Designing a small helical binder for EscU

How can a small protein grip a surface where greasy side chains lie right beside charged ones? Covering the first sheds water profitably, while covering the second is costly unless they find partners. That was the problem posed by a patch of helix and loop on EscU, from Escherichia coli. All structures and binding changes here came from a computational model, not from measurement.

The target sequence: GSHMASMSKDEVKREAKDTDGNPEIKGERRRLHSEIQSGSLANNIKKSTVIVKAPTHIAICLYYKLGETPLPLVIETGKDAKALQIIKLAELYDIPVIEDIPLARSLYKNIHKGQYITEDFFEPVAQLIRIAIDLDY

The starting binder, of 83 residues: MSFLFKFNINAGSEEDLKELVEEMVKKVIEASPDEREKLAQILGLDLIIVIFRNVPKEKAIEYAKKFQKYFEELLEEALKEEQ

Here is the predicted structure of the unmutated complex.
Amino acid sequence: GSHMASMSKDEVKREAKDTDGNPEIKGERRRLHSEIQSGSLANNIKKSTVIVKAPTHIAICLYYKLGETPLPLVIETGKDAKALQIIKLAELYDIPVIEDIPLARSLYKNIHKGQYITEDFFEPVAQLIRIAIDLDY
Amino acid sequence: MSFLFKFNINAGSEEDLKELVEEMVKKVIEASPDEREKLAQILGLDLIIVIFRNVPKEKAIEYAKKFQKYFEELLEEALKEEQ
Repeated sequence: GSHMASMSKDEVKREAKDTDGNPEIKGERRRLHSEIQSGSLANNIKKSTVIVKAPTHIAICLYYKLGETPLPLVIETGKDAKALQIIKLAELYDIPVIEDIPLARSLYKNIHKGQYITEDFFEPVAQLIRIAIDLDY
Repeated sequence: MSFLFKFNINAGSEEDLKELVEEMVKKVIEASPDEREKLAQILGLDLIIVIFRNVPKEKAIEYAKKFQKYFEELLEEALKEEQ
């Protein structure tokens, strides 16, 4: 069943999208945003481990690499036209795309681009990534 | 598809997790060089799963970061010795 354990944390983060009164915080957000965009959508999709989608126009790109990321990372998110673009690029680069409507919706709501997943997502995302990078071993 | 069946731990304890990580490093080193990176990534995710199943939620993120780092450090050291 669906899980809503992190609603209060997400509400605070979503409402603090841009704190335009503090120059240091504003500068850090612009620098982070620019670095993500200068890495371009195509490059982020190309390095993704797995894409989780909902057919209702959501795509979430997950990245995990031991030695670089200590936990799985949401490297890209998209809704509507951007989600379709993400899926098209994933097909181009042979990145696994897995449909999981509850997971895609919950990740989109609760985890922003550039953030590591939180504990509510640990097991389902780790299982998803394991499937995507699994070997016959 | 899970390698968890090869690592039999009842671990919430740091001692058990340290031993698990050391065994995971041995498994990666025993694998062929071509498969080591993917095996290490799969075992790293298995470690996250073991921690989340057996460690209280408030400590699970801390332990995941701590023991993933330990795994990466030990593996890097072990691979350096083979060069």

The binder met the target with its third and fourth helices. Every mutation was in the binder, and each candidate was compared with the parent sequence, meaning the best design up to then.

We begin with Q41L, at a third-helix glutamine that only grazed target Y64, K65, L66 and I133. Carrying it, the binder was predicted to attach less firmly. Leucine packed on target Y64 and I133, but perhaps this spot preferred a polar group.

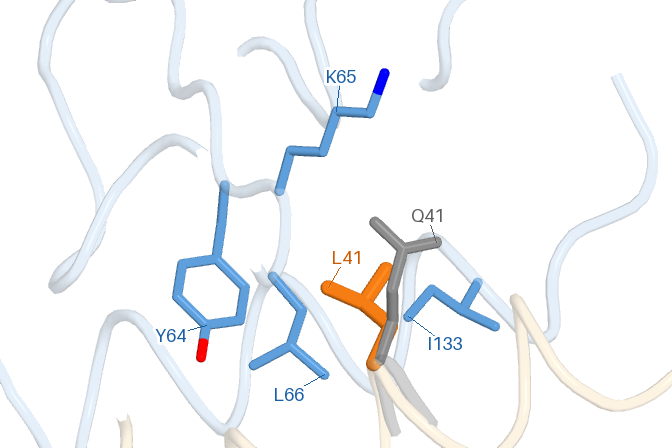
Q41L near target Y64, K65, L66 and I133, with the old side chain gray, the new one orange and target residues blue. Here and below, any dashes link polar atoms that lie close in one sampled model; the text goes by what most predictions agree on, which may be fewer bonds.

I48R replaced a third-helix isoleucine resting on target Y64, L71 and F122. In this variant, predicted recognition was poorer. Arginine reached target Y64 and P70, the pose shifted, and the fourth helix lost contacts with target Y64 and L66. A long, charged side chain probably suited this greasy patch badly.

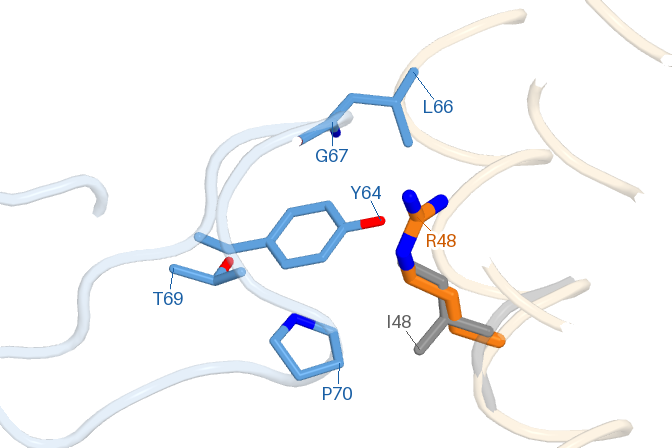
I48R near target Y64, L66 and P70, with the old binder laid onto the new pose.

L45I+I48L changed that same isoleucine and a leucine lying on target Y64, A126, I129 and R130. Taken together, the pair was predicted to bind more tightly, and it became the parent sequence. I45 kept those partners, while L48 packed on target Y64 and P72. Moving the branch points may have improved the fit, though neither mutation was tried alone.

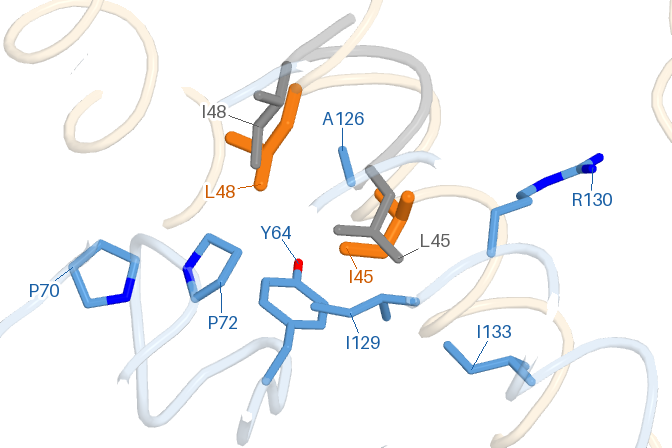
L45I+I48L among target Y64, P72, A126, I129 and R130.

F71W enlarged a fourth-helix ring that leaned on target L66. It was expected to lower affinity. Tryptophan still lay against that leucine, so the extra bulk apparently bought nothing.

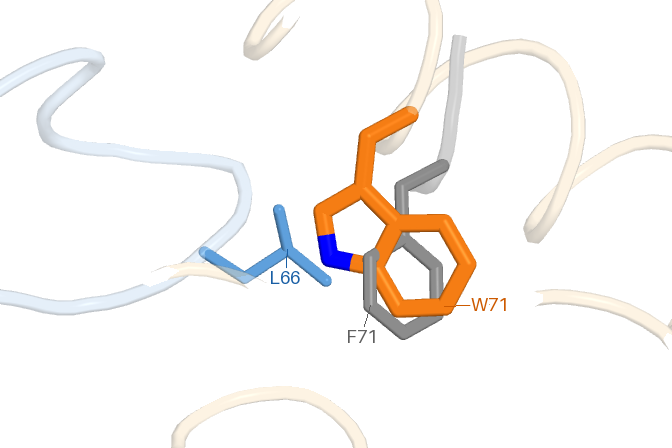
F71W beside target L66.

I45F+K57V altered the isoleucine on target Y64, A126, I129 and R130, and a fourth-helix lysine against target E119. Relative to the parent sequence, it was predicted to bind far worse. F45 gained target I133 but left A126 and R130, while V57 still touched target E119. An oversized ring, a lost positive charge, or both could have been responsible.

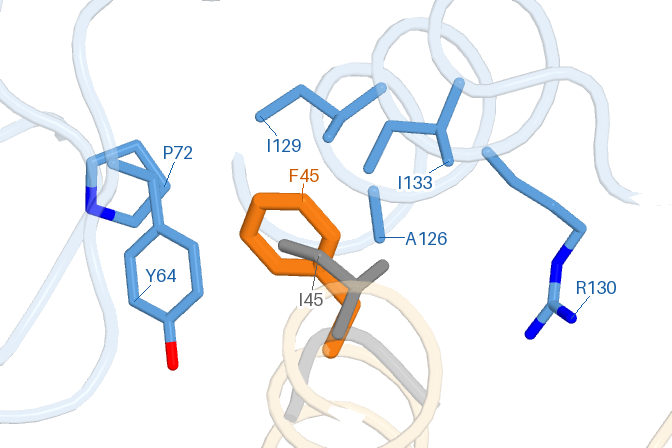
I45F among target Y64, A126, I129, R130 and I133.

A64D put a charge on a fourth-helix alanine that scarcely reached target P70 and L71. Its computed effect on binding was unfavorable. Aspartate came no closer, and binder Q68 stopped packing on target Y64. These nonpolar neighbors likely offered a carboxylate no compensation for lost water.

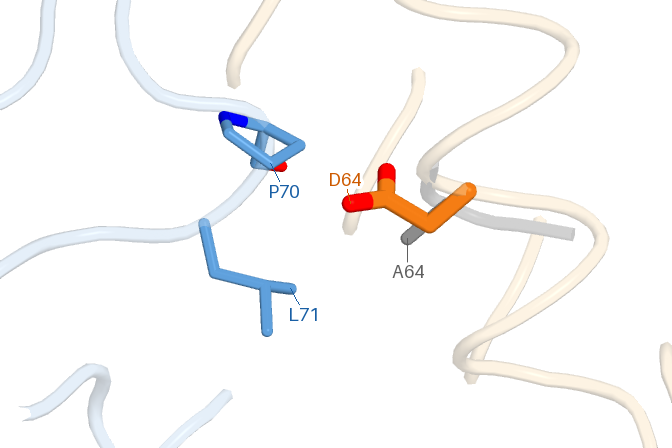
A64D near target P70 and L71.

G44T+F71L changed a third-helix glycine barely in reach of target Y64, and the ring on target L66. With both, the binder was predicted to hold less firmly. T44 packed on target Y64 and L66, but binder L71 only brushed L66, and binder E37 lost its salt bridge to target K65. The new packing may not have repaid those losses.

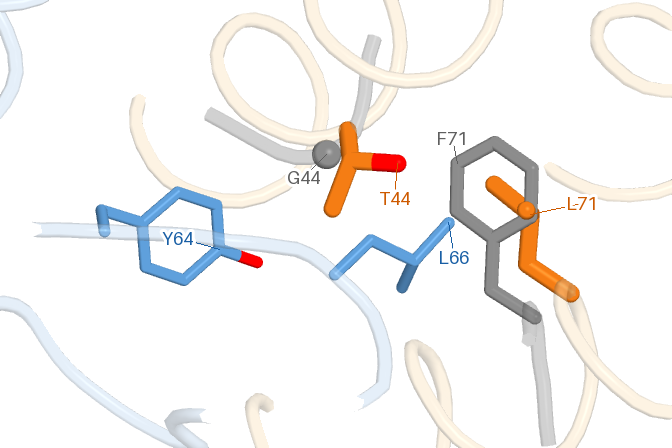
G44T+F71L beside target Y64 and L66.

E72A trimmed a fourth-helix glutamate lying on target L66 and G67. In this variant, predicted recognition improved, and it became the parent sequence. Alanine kept only the contact with target L66. Removing an unpaired charge beside a leucine plausibly helped, as might alanine's preference for helices.

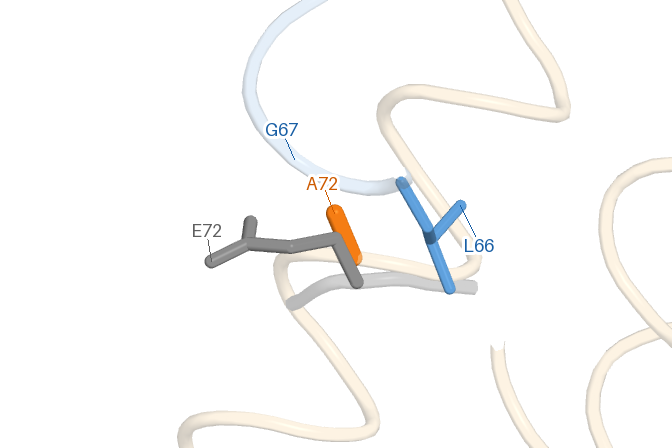
E72A beside target L66 and G67.

F52A+A60K+E81A changed a third-helix ring on target F122 and two fourth-helix residues without steady target contacts. As a set, they were predicted to bind more tightly, and they were carried forward. A52 packed on target F122 and E123, K60 reached target E119 and F122, and A81 made no lasting contact. Binder L48 and A64 also settled onto target F122. Losing the ring may have let the helices close in, but no mutation was isolated.

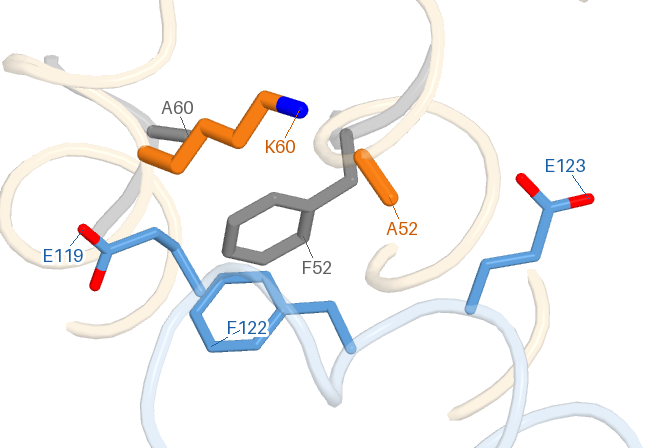
F52A+A60K near target E119, F122 and E123.

Q41N shortened the glutamine, which by now packed on target K65 and L66 and hydrogen-bonded to the L66 backbone. It was expected to leave affinity about intact, and the parent sequence stayed. Asparagine lost the packing but kept the hydrogen bond, suggesting that the amide mattered more than its reach.

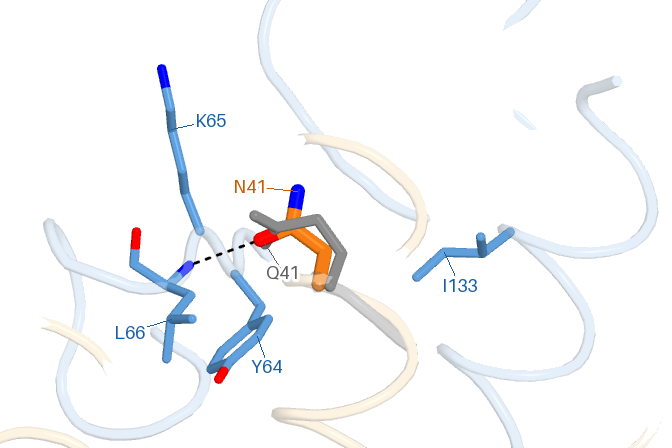
Q41N near target Y64, K65, L66 and I133.

A40L+K57I+Q68E changed a third-helix alanine skimming target L66, the lysine on target E119, now salt-bridged to target D120, and a fourth-helix glutamine hydrogen-bonded to target Y64. Against the parent sequence, predicted binding was far worse. L40 packed on target L66, and binder E68 bonded to the backbone of target G67 and E68. However, the D120 bridge and both glutamines' original hydrogen bonds vanished, which probably outweighed the gains.

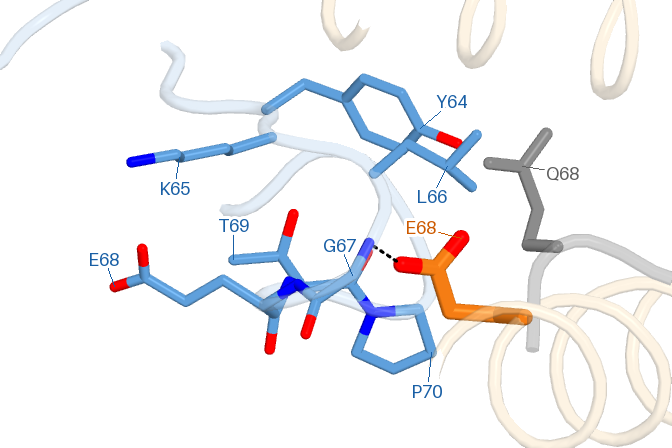
Q68E beside the target loop from Y64 to P70.

Q41N+A52S+Q68S revisited the glutamines bonded to target L66 and Y64, along with the alanine on target F122 and E123. The computed effect was roughly neutral, so it was not adopted. N41 kept its bond, S52 stayed on target F122, and S68 bonded to the backbone of target P70, perhaps making up for the lost bond to Y64.

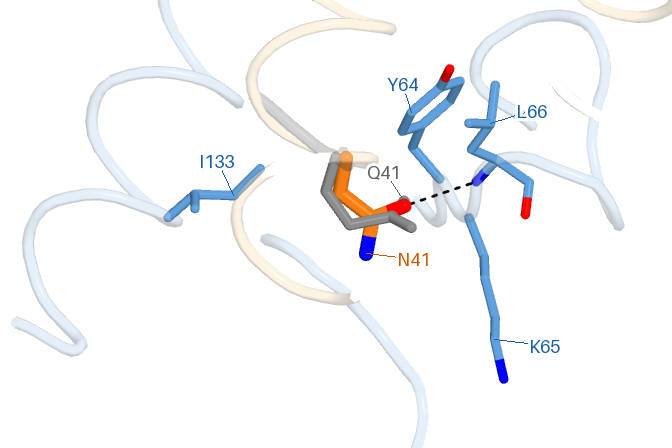
Q41N near target Y64, K65, L66 and I133.

Q41R+A64N replaced the glutamine bonded to target L66 and the alanine on target F122. Carrying these, the binder was predicted to attach less firmly. R41 turned to target I133 and formed a salt bridge with target D136, while N64 bonded to the backbone of target P70. These links seemingly failed to offset losing the old contacts and binder E37's bridge to target K65.

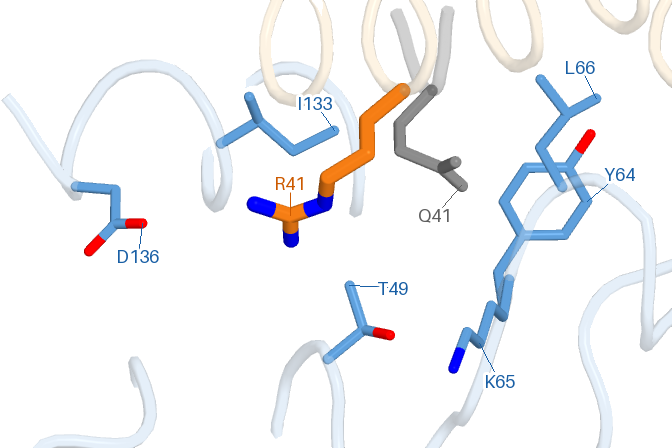
Q41R among target K65, L66, I133 and D136.

K57R exchanged the lysine facing target E119 and D120. Predicted recognition about equaled that of the parent sequence, which was retained. Arginine preserved both packing and salt bridge, so either positive side chain appeared to serve.

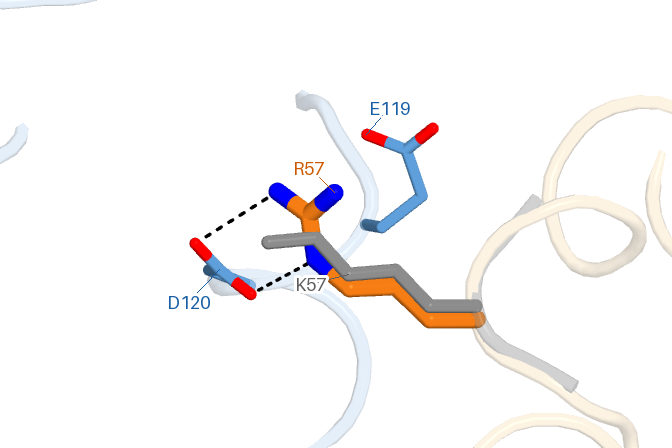
K57R beside target E119 and D120.

I45A+K60W+K65I changed the isoleucine on target Y64, A126 and I129, and fourth-helix lysines on target E119 and F122 and on target P70 and L71, respectively. Together, they were predicted to bind less tightly. W60 kept the same partners and I65 touched target I25 and P70, but A45 hardly reached its neighbors. That hollow was a plausible cause, though the lost charges could also have counted.

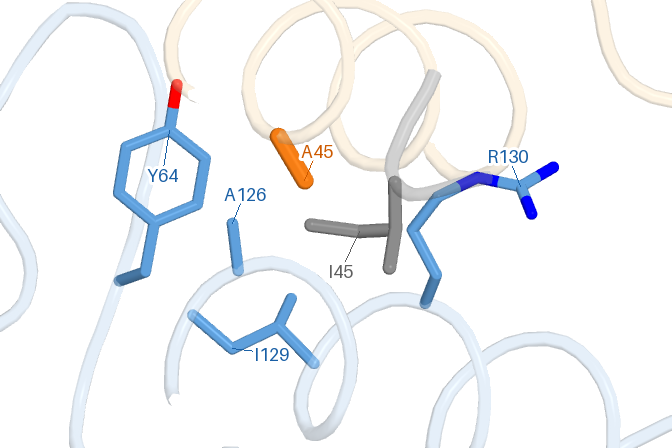
I45A near target Y64, A126, I129 and R130.

L75I reshaped a fourth-helix leucine just grazing target L66. It was expected to leave affinity much the same, and was not kept. Isoleucine was equally peripheral, and a new salt bridge from binder K38 to target D136 brought no evident benefit.

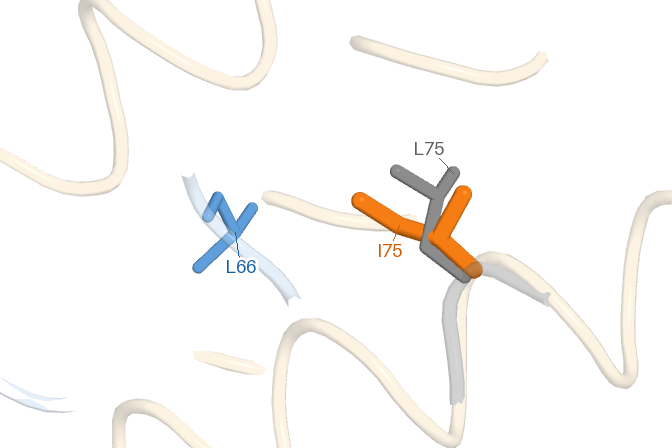
L75I near target L66.

F5E changed a first-helix phenylalanine with no steady target contact. Relative to the parent sequence, it was predicted to bind about the same, and was set aside. Glutamate also stayed clear of the target, which presumably explained the indifference.

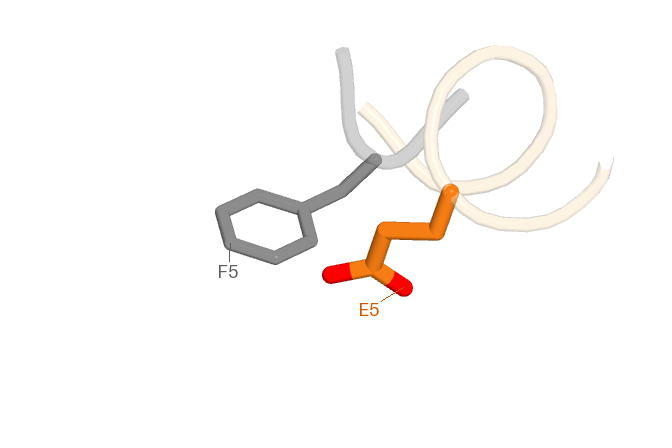
F5E, with no target residue close enough to be drawn.

I49V+A52L+L75R altered a third-helix isoleucine on target A126, the alanine on target F122 and E123, and the leucine near target L66. The computed effect was strongly unfavorable. V49 only skimmed target E123 and A126, R75 found no steady partner, and L52 packed on target L71 and F122. Binder L48 left target F122, and binder K57 lost target D120. Renewed bulk at 52 may have pried the surfaces apart, though the other mutations could share the blame.

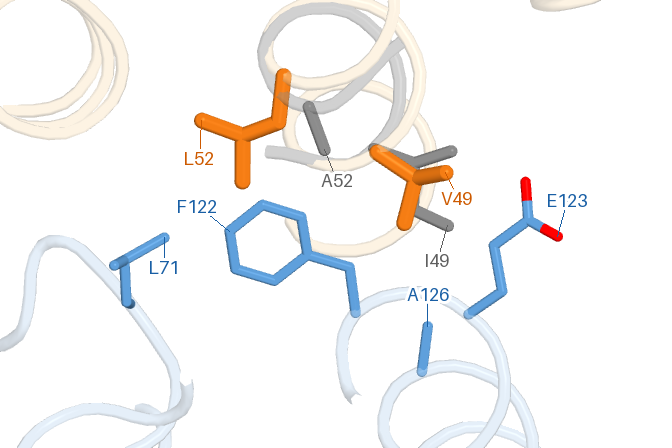
A52L+I49V near target L71, F122, E123 and A126, with the old binder laid onto the new pose.

The best design overall therefore carried L45I+I48L+F52A+A60K+E72A+E81A. It was predicted to bind far better than the start, with a confidently modelled interface.

Its sequence: MSFLFKFNINAGSEEDLKELVEEMVKKVIEASPDEREKLAQILGIDLLIVIARNVPKEKKIEYAKKFQKYFAELLEEALKAEQ

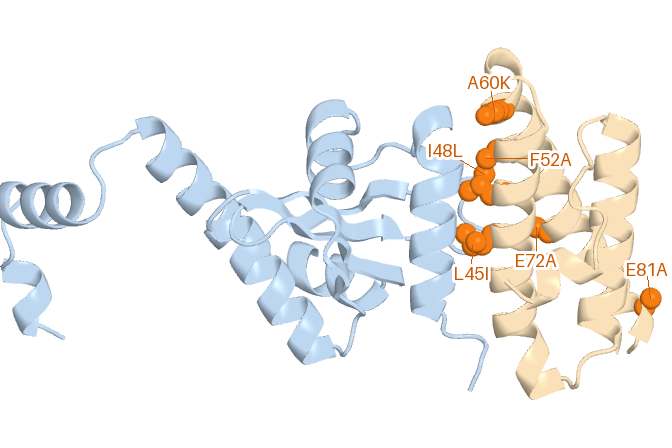
The whole final complex, with the target pale blue, the binder pale orange and side chains that differ from the start as orange spheres.

So what did this target want? The predictions favored medium-sized aliphatic side chains at binder positions 45, 48 and 49, covering target Y64, P72, F122, A126 and I129. They favored small residues at 52 and 64, against target F122, and alanine at 72 with phenylalanine at 71, against target L66. Around that core, they favored an amide at 41 for the target's L66 backbone, a neutral hydrogen-bonding group at 68, and a positive charge at 57 for target D120. Binder K60 lay on target E119 and F122, while binder E37, D46 and R53 paired with target K65, R130 and E123.

The predictions argued against arginine at 48, aspartate at 64, leucine at 41 and tryptophan at 71. Less certainly, since these came in combinations, they argued against a ring or a hollow at 45, bulk at 52 and a greasy residue at 57.